# Minibinder substitutions against an Oceanidesulfovibrio CULT domain

The target is a CULT domain-containing protein from Oceanidesulfovibrio.

Target sequence: MTFDDQPCAHLRQLLEDADTPTAPPLDDVDYEDETETSDSGGNILRCRSCGHAITKASFRTQKGGRHCHVFCNPSGIVFEIGIFSAAPGAALTGQPSSEFTWFPEHSWRIAVCGSCLVHLGWIWSGPAGMFYGLVLNMLVEDS

Starting binder: MRVLDVLVANGARIILTGEAQQIIEYEDGSPPKIIPLKKPARMVLENNELKIYVEDEEDRKIINRQLIELFGPQ

This is the structural model for those sequences.
Amino acid sequence: MTFDDQPCAHLRQLLEDADTPTAPPLDDVDYEDETETSDSGGNILRCRSCGHAITKASFRTQKGGRHCHVFCNPSGIVFEIGIFSAAPGAALTGQPSSEFTWFPEHSWRIAVCGSCLVHLGWIWSGPAGMFYGLVLNMLVEDS
Amino acid sequence: MRVLDVLVANGARIILTGEAQQIIEYEDGSPPKIIPLKKPARMVLENNELKIYVEDEEDRKIINRQLIELFGPQ
Repeated sequence: MTFDDQPCAHLRQLLEDADTPTAPPLDDVDYEDETETSDSGGNILRCRSCGHAITKASFRTQKGGRHCHVFCNPSGIVFEIGIFSAAPGAALTGQPSSEFTWFPEHSWRIAVCGSCLVHLGWIWSGPAGMFYGLVLNMLVEDS
Repeated sequence: MRVLDVLVANGARIILTGEAQQIIEYEDGSPPKIIPLKKPARMVLENNELKIYVEDEEDRKIINRQLIELFGPQ
């Protein structure tokens, strides 16, 4: 129970999956955004910095049974990432690396916004294929 | 095709302007790090790939190390 000095997201209101031991299984989330506009207005997720379309809600998927994963790096920065099967608006850079990987047996490449180049997350590649892990607070879902 | 000078990571920026150097600037006020390269390097965004053109193999290793340090998930 570190205080909020970021080494662990002790308060991330976590959205739901931060599994500090207390997450009751409840709340079946089921209440995903009930956007009242049934126009599926939460369909596209855009770069928070520049508005470029990065991915969309239909590409959400899971790794390890979860869409949302929280990692706290040694410097105390907390990353909350969502797993996506595709991110057409992202650009990839850097060589694949396994250093520091959060997902065993997977290597990563850097994923940035395809328009403004801000860091959005990573693409991960492993024996069963690839997936994107995108930092959720760098994205804004359309309504 | 766009030629770009700056790549932004959490807490830092990597600057490759086509000169024979890599510059890293830090948000926390640390002094910038200027890393000499043997040959010019630059970044070009093309077809959903940000290509980093680096002719010299040792320069490529230097730049790749910094990308891992600054952008790695850790």

Every structure and outcome here comes from computational prediction, with nothing measured at the bench.

## The helix, the tail and outlying positions

The first variant combines F71S, at the end of the binder's helix, with G72Q and Q74Y in its tail, and predicted affinity falls sharply. Ser71 keeps the contacts with the target's Ile110 and Trp122 but loses the phenyl ring's contact with His119. Gln72 now lies against target Phe100 and Trp108, while Tyr74 trades a backbone hydrogen bond with target Phe100 for one with Asn73. Binder Ile68 also loses target Glu99 and Phe100. No single substitution can be blamed, and the starting design remains the reference for comparison.

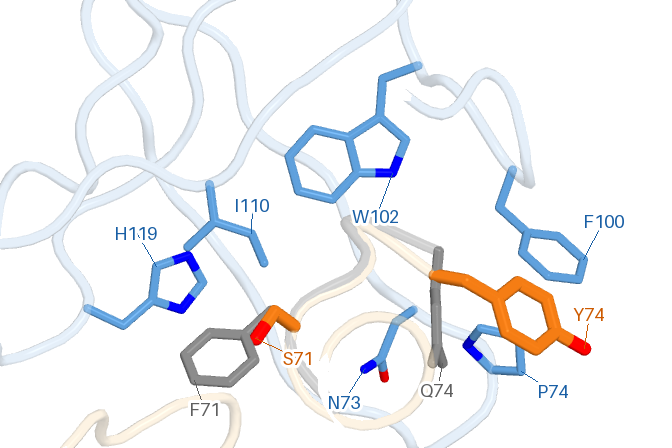
Q74Y and F71S with target Asn73, Pro74, Phe100, Trp102, Ile110 and His119, showing old side chains in gray, new ones in orange and target residues in blue. Dashes in these pictures mark polar contacts in a single prediction; the text goes by what most predictions agree on, which may be fewer bonds.

N64L, in the helix, leaves predicted affinity about the same. The asparagine only grazes target Gln95, whereas leucine rests against it. Hydrophobic bulk beside this polar residue seems to earn little, and Asn64 stays.

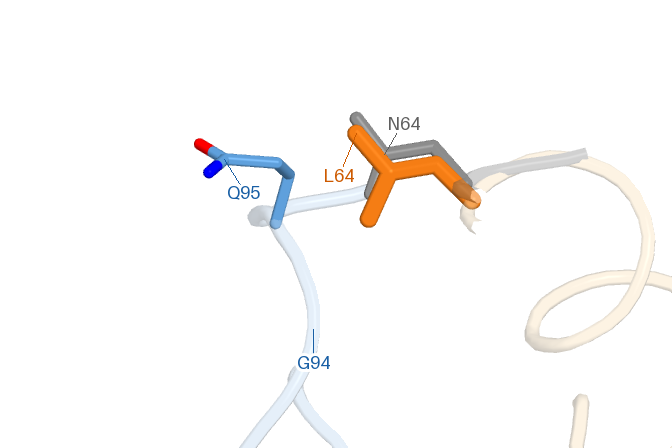
N64L with target Gly94 and Gln95.

V6E, in the first strand, is level with the reference by the score. Valine and glutamate alike only brush target Leu117, which may be why a charge is tolerated. Binder Asn48 gains a hydrogen bond to the backbone of target Pro88, but the variant is not kept.

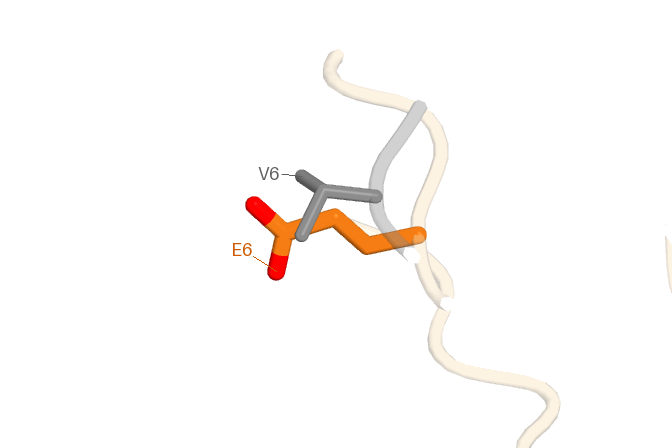
V6E, with no target residue near enough to draw.

In the tail, P73I comes out far behind in the prediction. Pro73 nestles among the target's Phe100, Trp102, Trp108, Trp122 and Trp124. Isoleucine touches the same aromatic residues but loses the backbone hydrogen bond to Trp102, and the helix loses contacts with target Glu99 and Phe100. Proline's compact ring probably suits this pocket and constrains the tail in a way that a branched side chain cannot, so it stays.

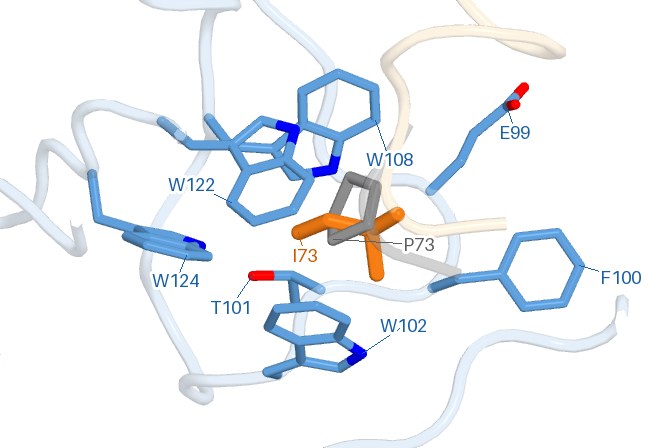
P73I with target Glu99, Phe100, Thr101, Trp102, Trp108, Trp122 and Trp124.

The loop substitution G18S is predicted to strengthen binding and becomes the reference. Neither residue has a persistent contact with the target, and binder Pro73 actually loses its contact with target Phe100. Serine might restrain the loop, but the contacts do not explain the gain.

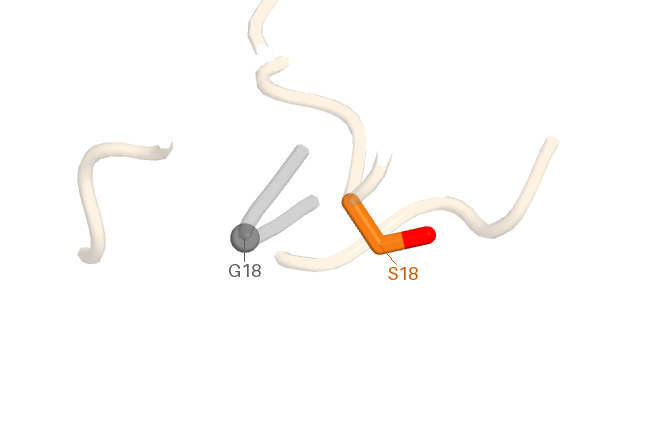
G18S, with the old binder overlaid on the new pose and no target residue near enough to draw.

With V6E, E27D and N64D together, predicted affinity rises, and all three are carried forward. Like their predecessors, Glu6 skims target Leu117, Asp64 skims target Gln95, and Asp27, in a loop, has no lasting contact. The visible gain is next door, where binder Leu7 settles against Leu117. V6E alone was neutral on the earlier reference, but that does not tell us which substitution matters here.

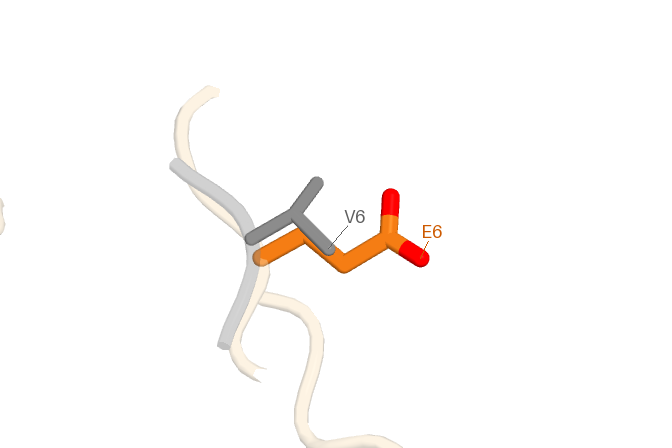
V6E in the combined variant, with no target residue near enough to draw.

## Around the target's Thr93 and Leu117

L7M, in the first strand, is inferior by the score. The side chain leaves target Leu117 for Thr93, while binder Val8 picks up target Val118. Flexible methionine may be a poorer partner for this hydrophobic patch than branched leucine, which is retained.

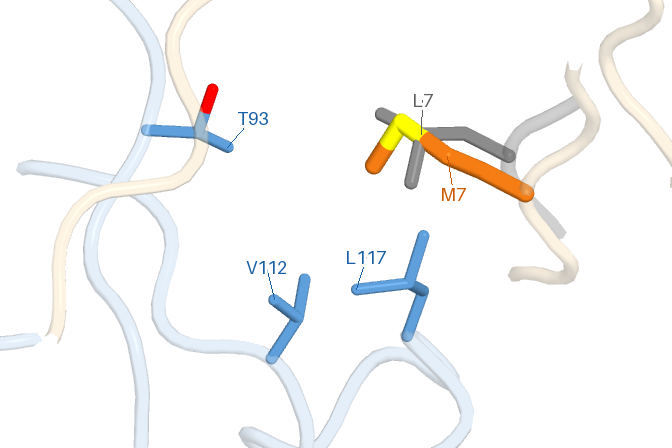
L7M with target Thr93, Val112 and Leu117.

Enlarging a helix side chain with L67F is predicted to weaken binding. Both residues lie against target Ile110, but the surroundings rearrange: binder Leu50 loses target Leu117, while binder Leu4 and Leu45 gain it. The ring may be too bulky to fit without disturbing its neighbours, and the reference keeps Leu67.

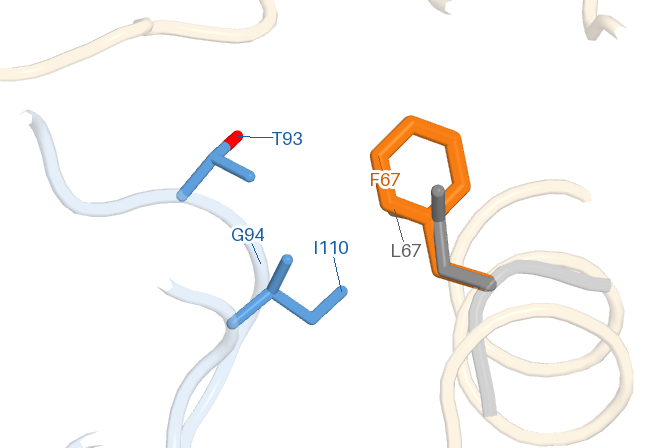
L67F with target Thr93, Gly94 and Ile110.

V8P, back in the first strand, comes out ahead in the prediction and becomes the reference. Val8 makes a backbone hydrogen bond with target His119; proline, which has no amide hydrogen, drops that bond and sits against target Leu117 and Val118. A snug, rigid hydrophobic contact apparently outweighs the loss. In this reference, binder Asn10 hydrogen-bonds to His119.

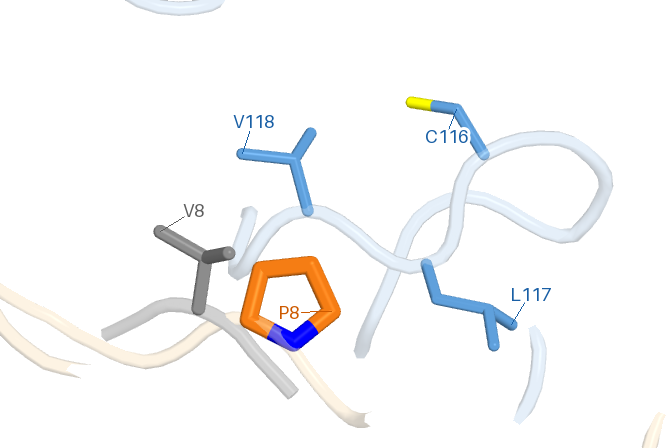
V8P with target Cys116, Leu117 and Val118.

Predicted affinity falls steeply with L50S, in the sixth strand, so Leu50 stays. Serine preserves the backbone hydrogen bonds to target Leu92 and Thr93 but loses leucine's side-chain contact with Thr93. This suggests that pairing with the target's strand is insufficient without nonpolar bulk to cover it.

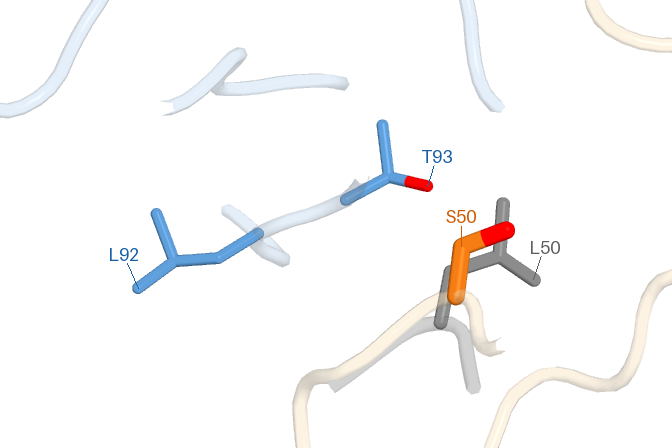
L50S with target Leu92 and Thr93.

L7D is far inferior by the score and is discarded. In this reference Leu7 only grazes target Leu117, yet with aspartate the binder sits differently and position 7 brushes target Ile77 instead. Binder Pro8, Asn10 and Pro73 lose their respective contacts with target Leu117, His119 and Phe100. A carboxylate is probably costly beside this hydrophobic patch, and the methionine result suggests that shape matters too.

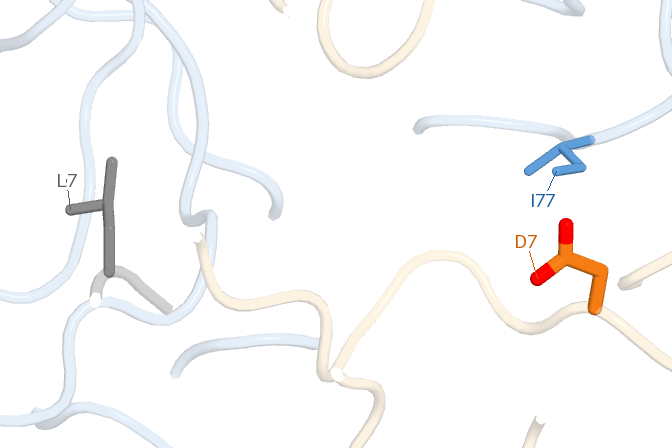
L7D with target Ile77, the old binder overlaid on the new pose.

Shortening an acid in the sixth strand, E49D, makes no appreciable difference to predicted binding. Aspartate keeps glutamate's salt bridge with target Arg109, so either length seems to serve. Glu49 remains.

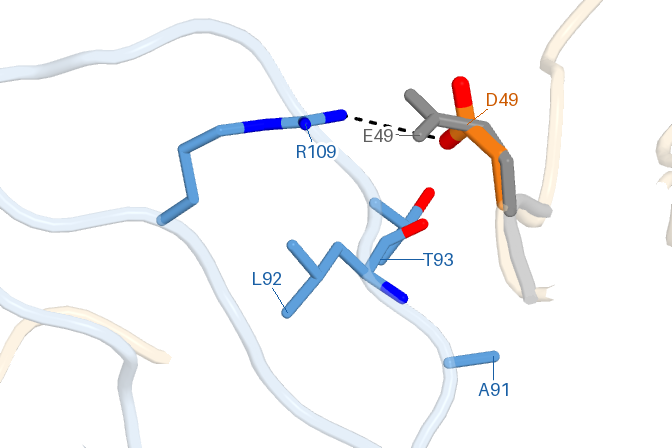
E49D with target Ala91, Leu92, Thr93 and Arg109.

L50A is predicted to weaken binding greatly and is set aside. Like serine, alanine keeps the backbone bonds to target Leu92 and Thr93 but no longer covers Thr93. Since alanine is nonpolar, the likely problem in both variants is the missing volume of leucine.

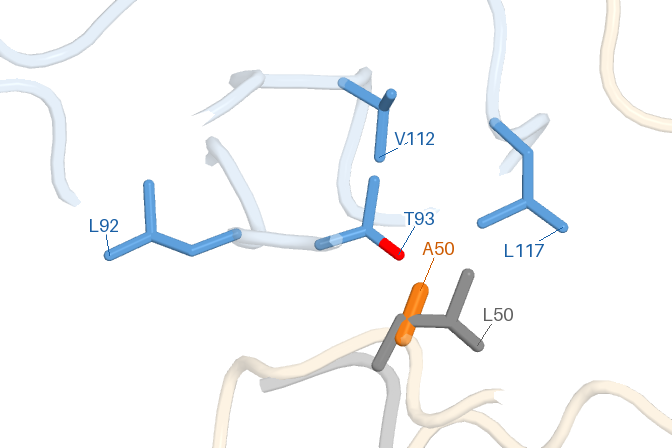
L50A with target Leu92, Thr93, Val112 and Leu117.

## The aromatic pocket and the edges of the interface

A variant carrying L67Y in the helix with P73I and Q74E in the tail comes out far behind in the prediction. Tyr67 reaches beyond target Ile110 to Thr93 and Gly94, Ile73 touches the same aromatic residues as proline, and Glu74 stays against target Phe100. Binder Ile68 loses target Ser97. P73I was very costly alone and could account for much of this, though the other two are not isolated. None is adopted.

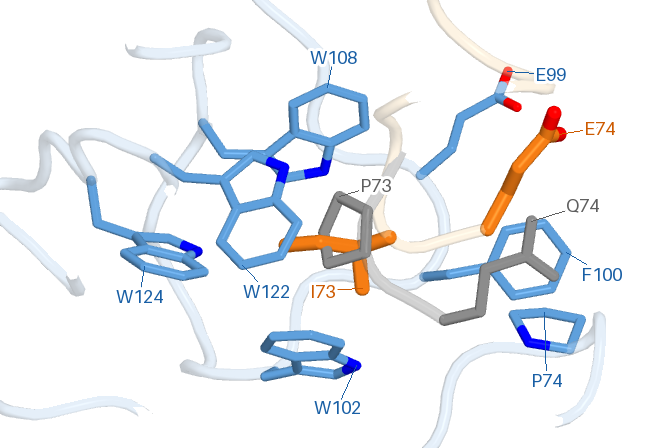
P73I and Q74E with target Pro74, Glu99, Phe100, Trp102, Trp108, Trp122 and Trp124.

R65I, in the helix, leaves predicted affinity essentially unchanged. Arginine's salt bridge with target Glu99 disappears, and isoleucine finds no regular partner. The ion pair may be worth little because water competes for both charges. The reference keeps Arg65.

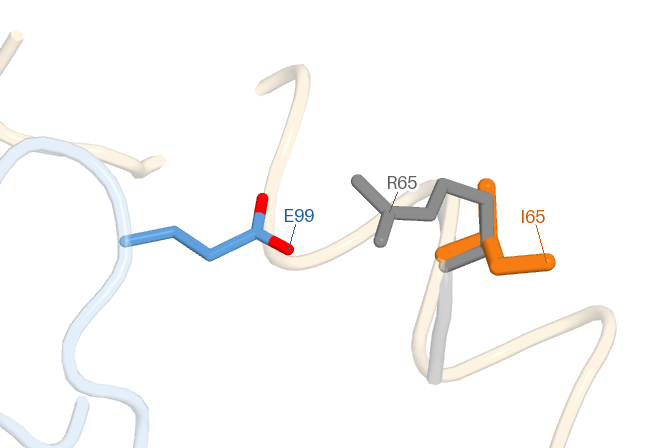
R65I with target Glu99.

By the score, the loop substitution N48V roughly ties with the reference and is not taken up. Both residues hydrogen-bond to target Leu92 from backbone to backbone, which plausibly explains why the side chain matters so little.

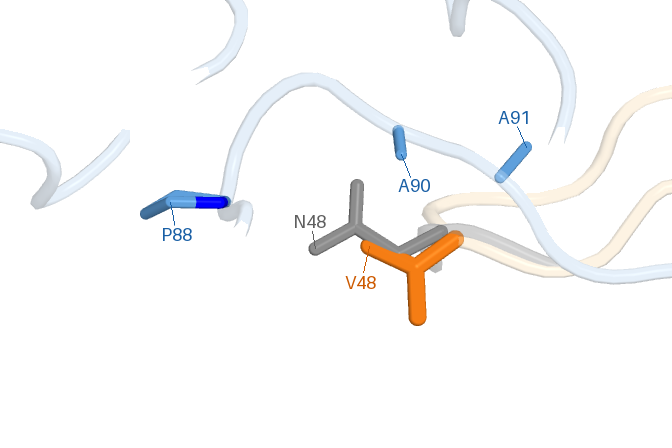
N48V with target Pro88, Ala90 and Ala91.

With L45T, in the fifth strand, predicted binding holds steady. Leucine only skirts target Ala91, Gly114 and Leu117, and the smaller, more polar threonine still skirts the latter two. There seems to be little contact to lose, and Leu45 stays.

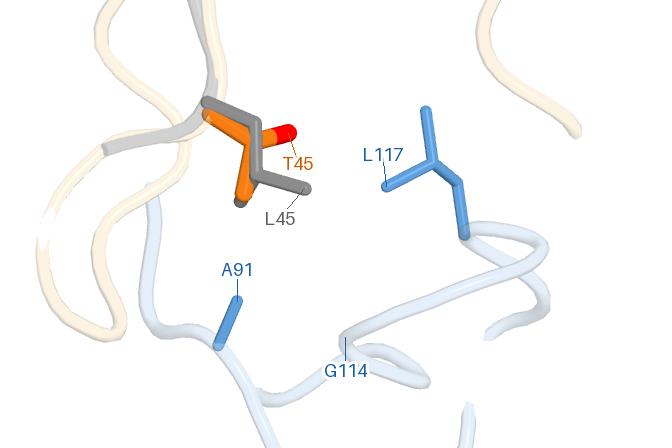
L45T with target Ala91, Gly114 and Leu117.

P8Y, in the first strand, is inferior by the score and is dropped. Tyrosine gives up proline's fit against target Leu117 and Val118 and merely brushes His119. Binder Ala9 gains contact with His119, but Asn10 loses its hydrogen bond there and Pro73 loses target Phe100. Taken with valine, this suggests that the site prefers proline's compact, constrained shape.

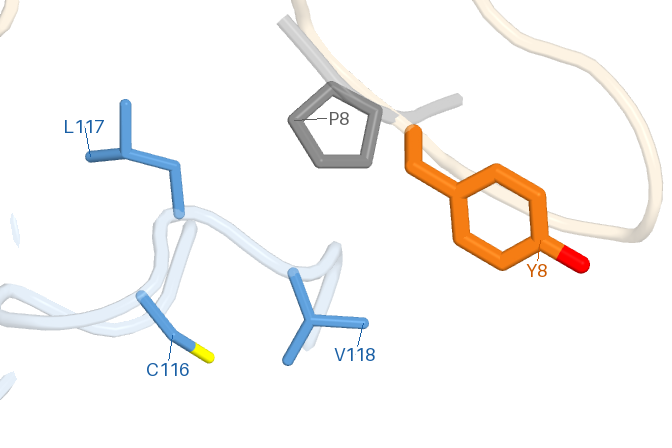
P8Y with target Cys116, Leu117 and Val118.

## What the target wants from a binder

The best design carries V6E, V8P, G18S, E27D and N64D. It comes out far ahead of the start in the prediction, with a confidently modelled interface.

Final binder: MRVLDELPANGARIILTSEAQQIIEYDDGSPPKIIPLKKPARMVLENNELKIYVEDEEDRKIIDRQLIELFGPQ

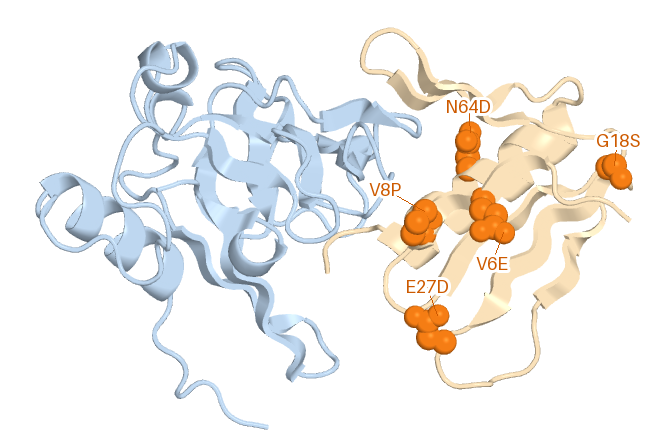
The whole final complex, with the target pale blue, the binder pale orange and side chains that differ from the start as orange spheres.

The predictions favor well-fitted hydrophobic side chains at a few binder positions. Pro73 occupies the pocket formed by target Phe100 and its neighbouring tryptophans. Leu50 covers target Thr93 while the backbone at 48 and 50 bonds to that strand. Pro8 fits target Leu117 and Val118, with leucine preferred at 7 and Asn10 bonding to target His119. Along the helix, Leu67 and Phe71 meet target Ile110, and Ile68 lies against target Phe100 and Trp108, although 68 and 71 were never varied alone.

The edges look more forgiving. Binder positions 6, 45, 48, 64 and 65 accept quite different side chains, and either acid at 49 pairs with target Arg109. The predictions argue against shrinking Leu50, replacing Pro73 with isoleucine, putting aspartate or methionine at 7, and introducing aromatic bulk at 8 or 67.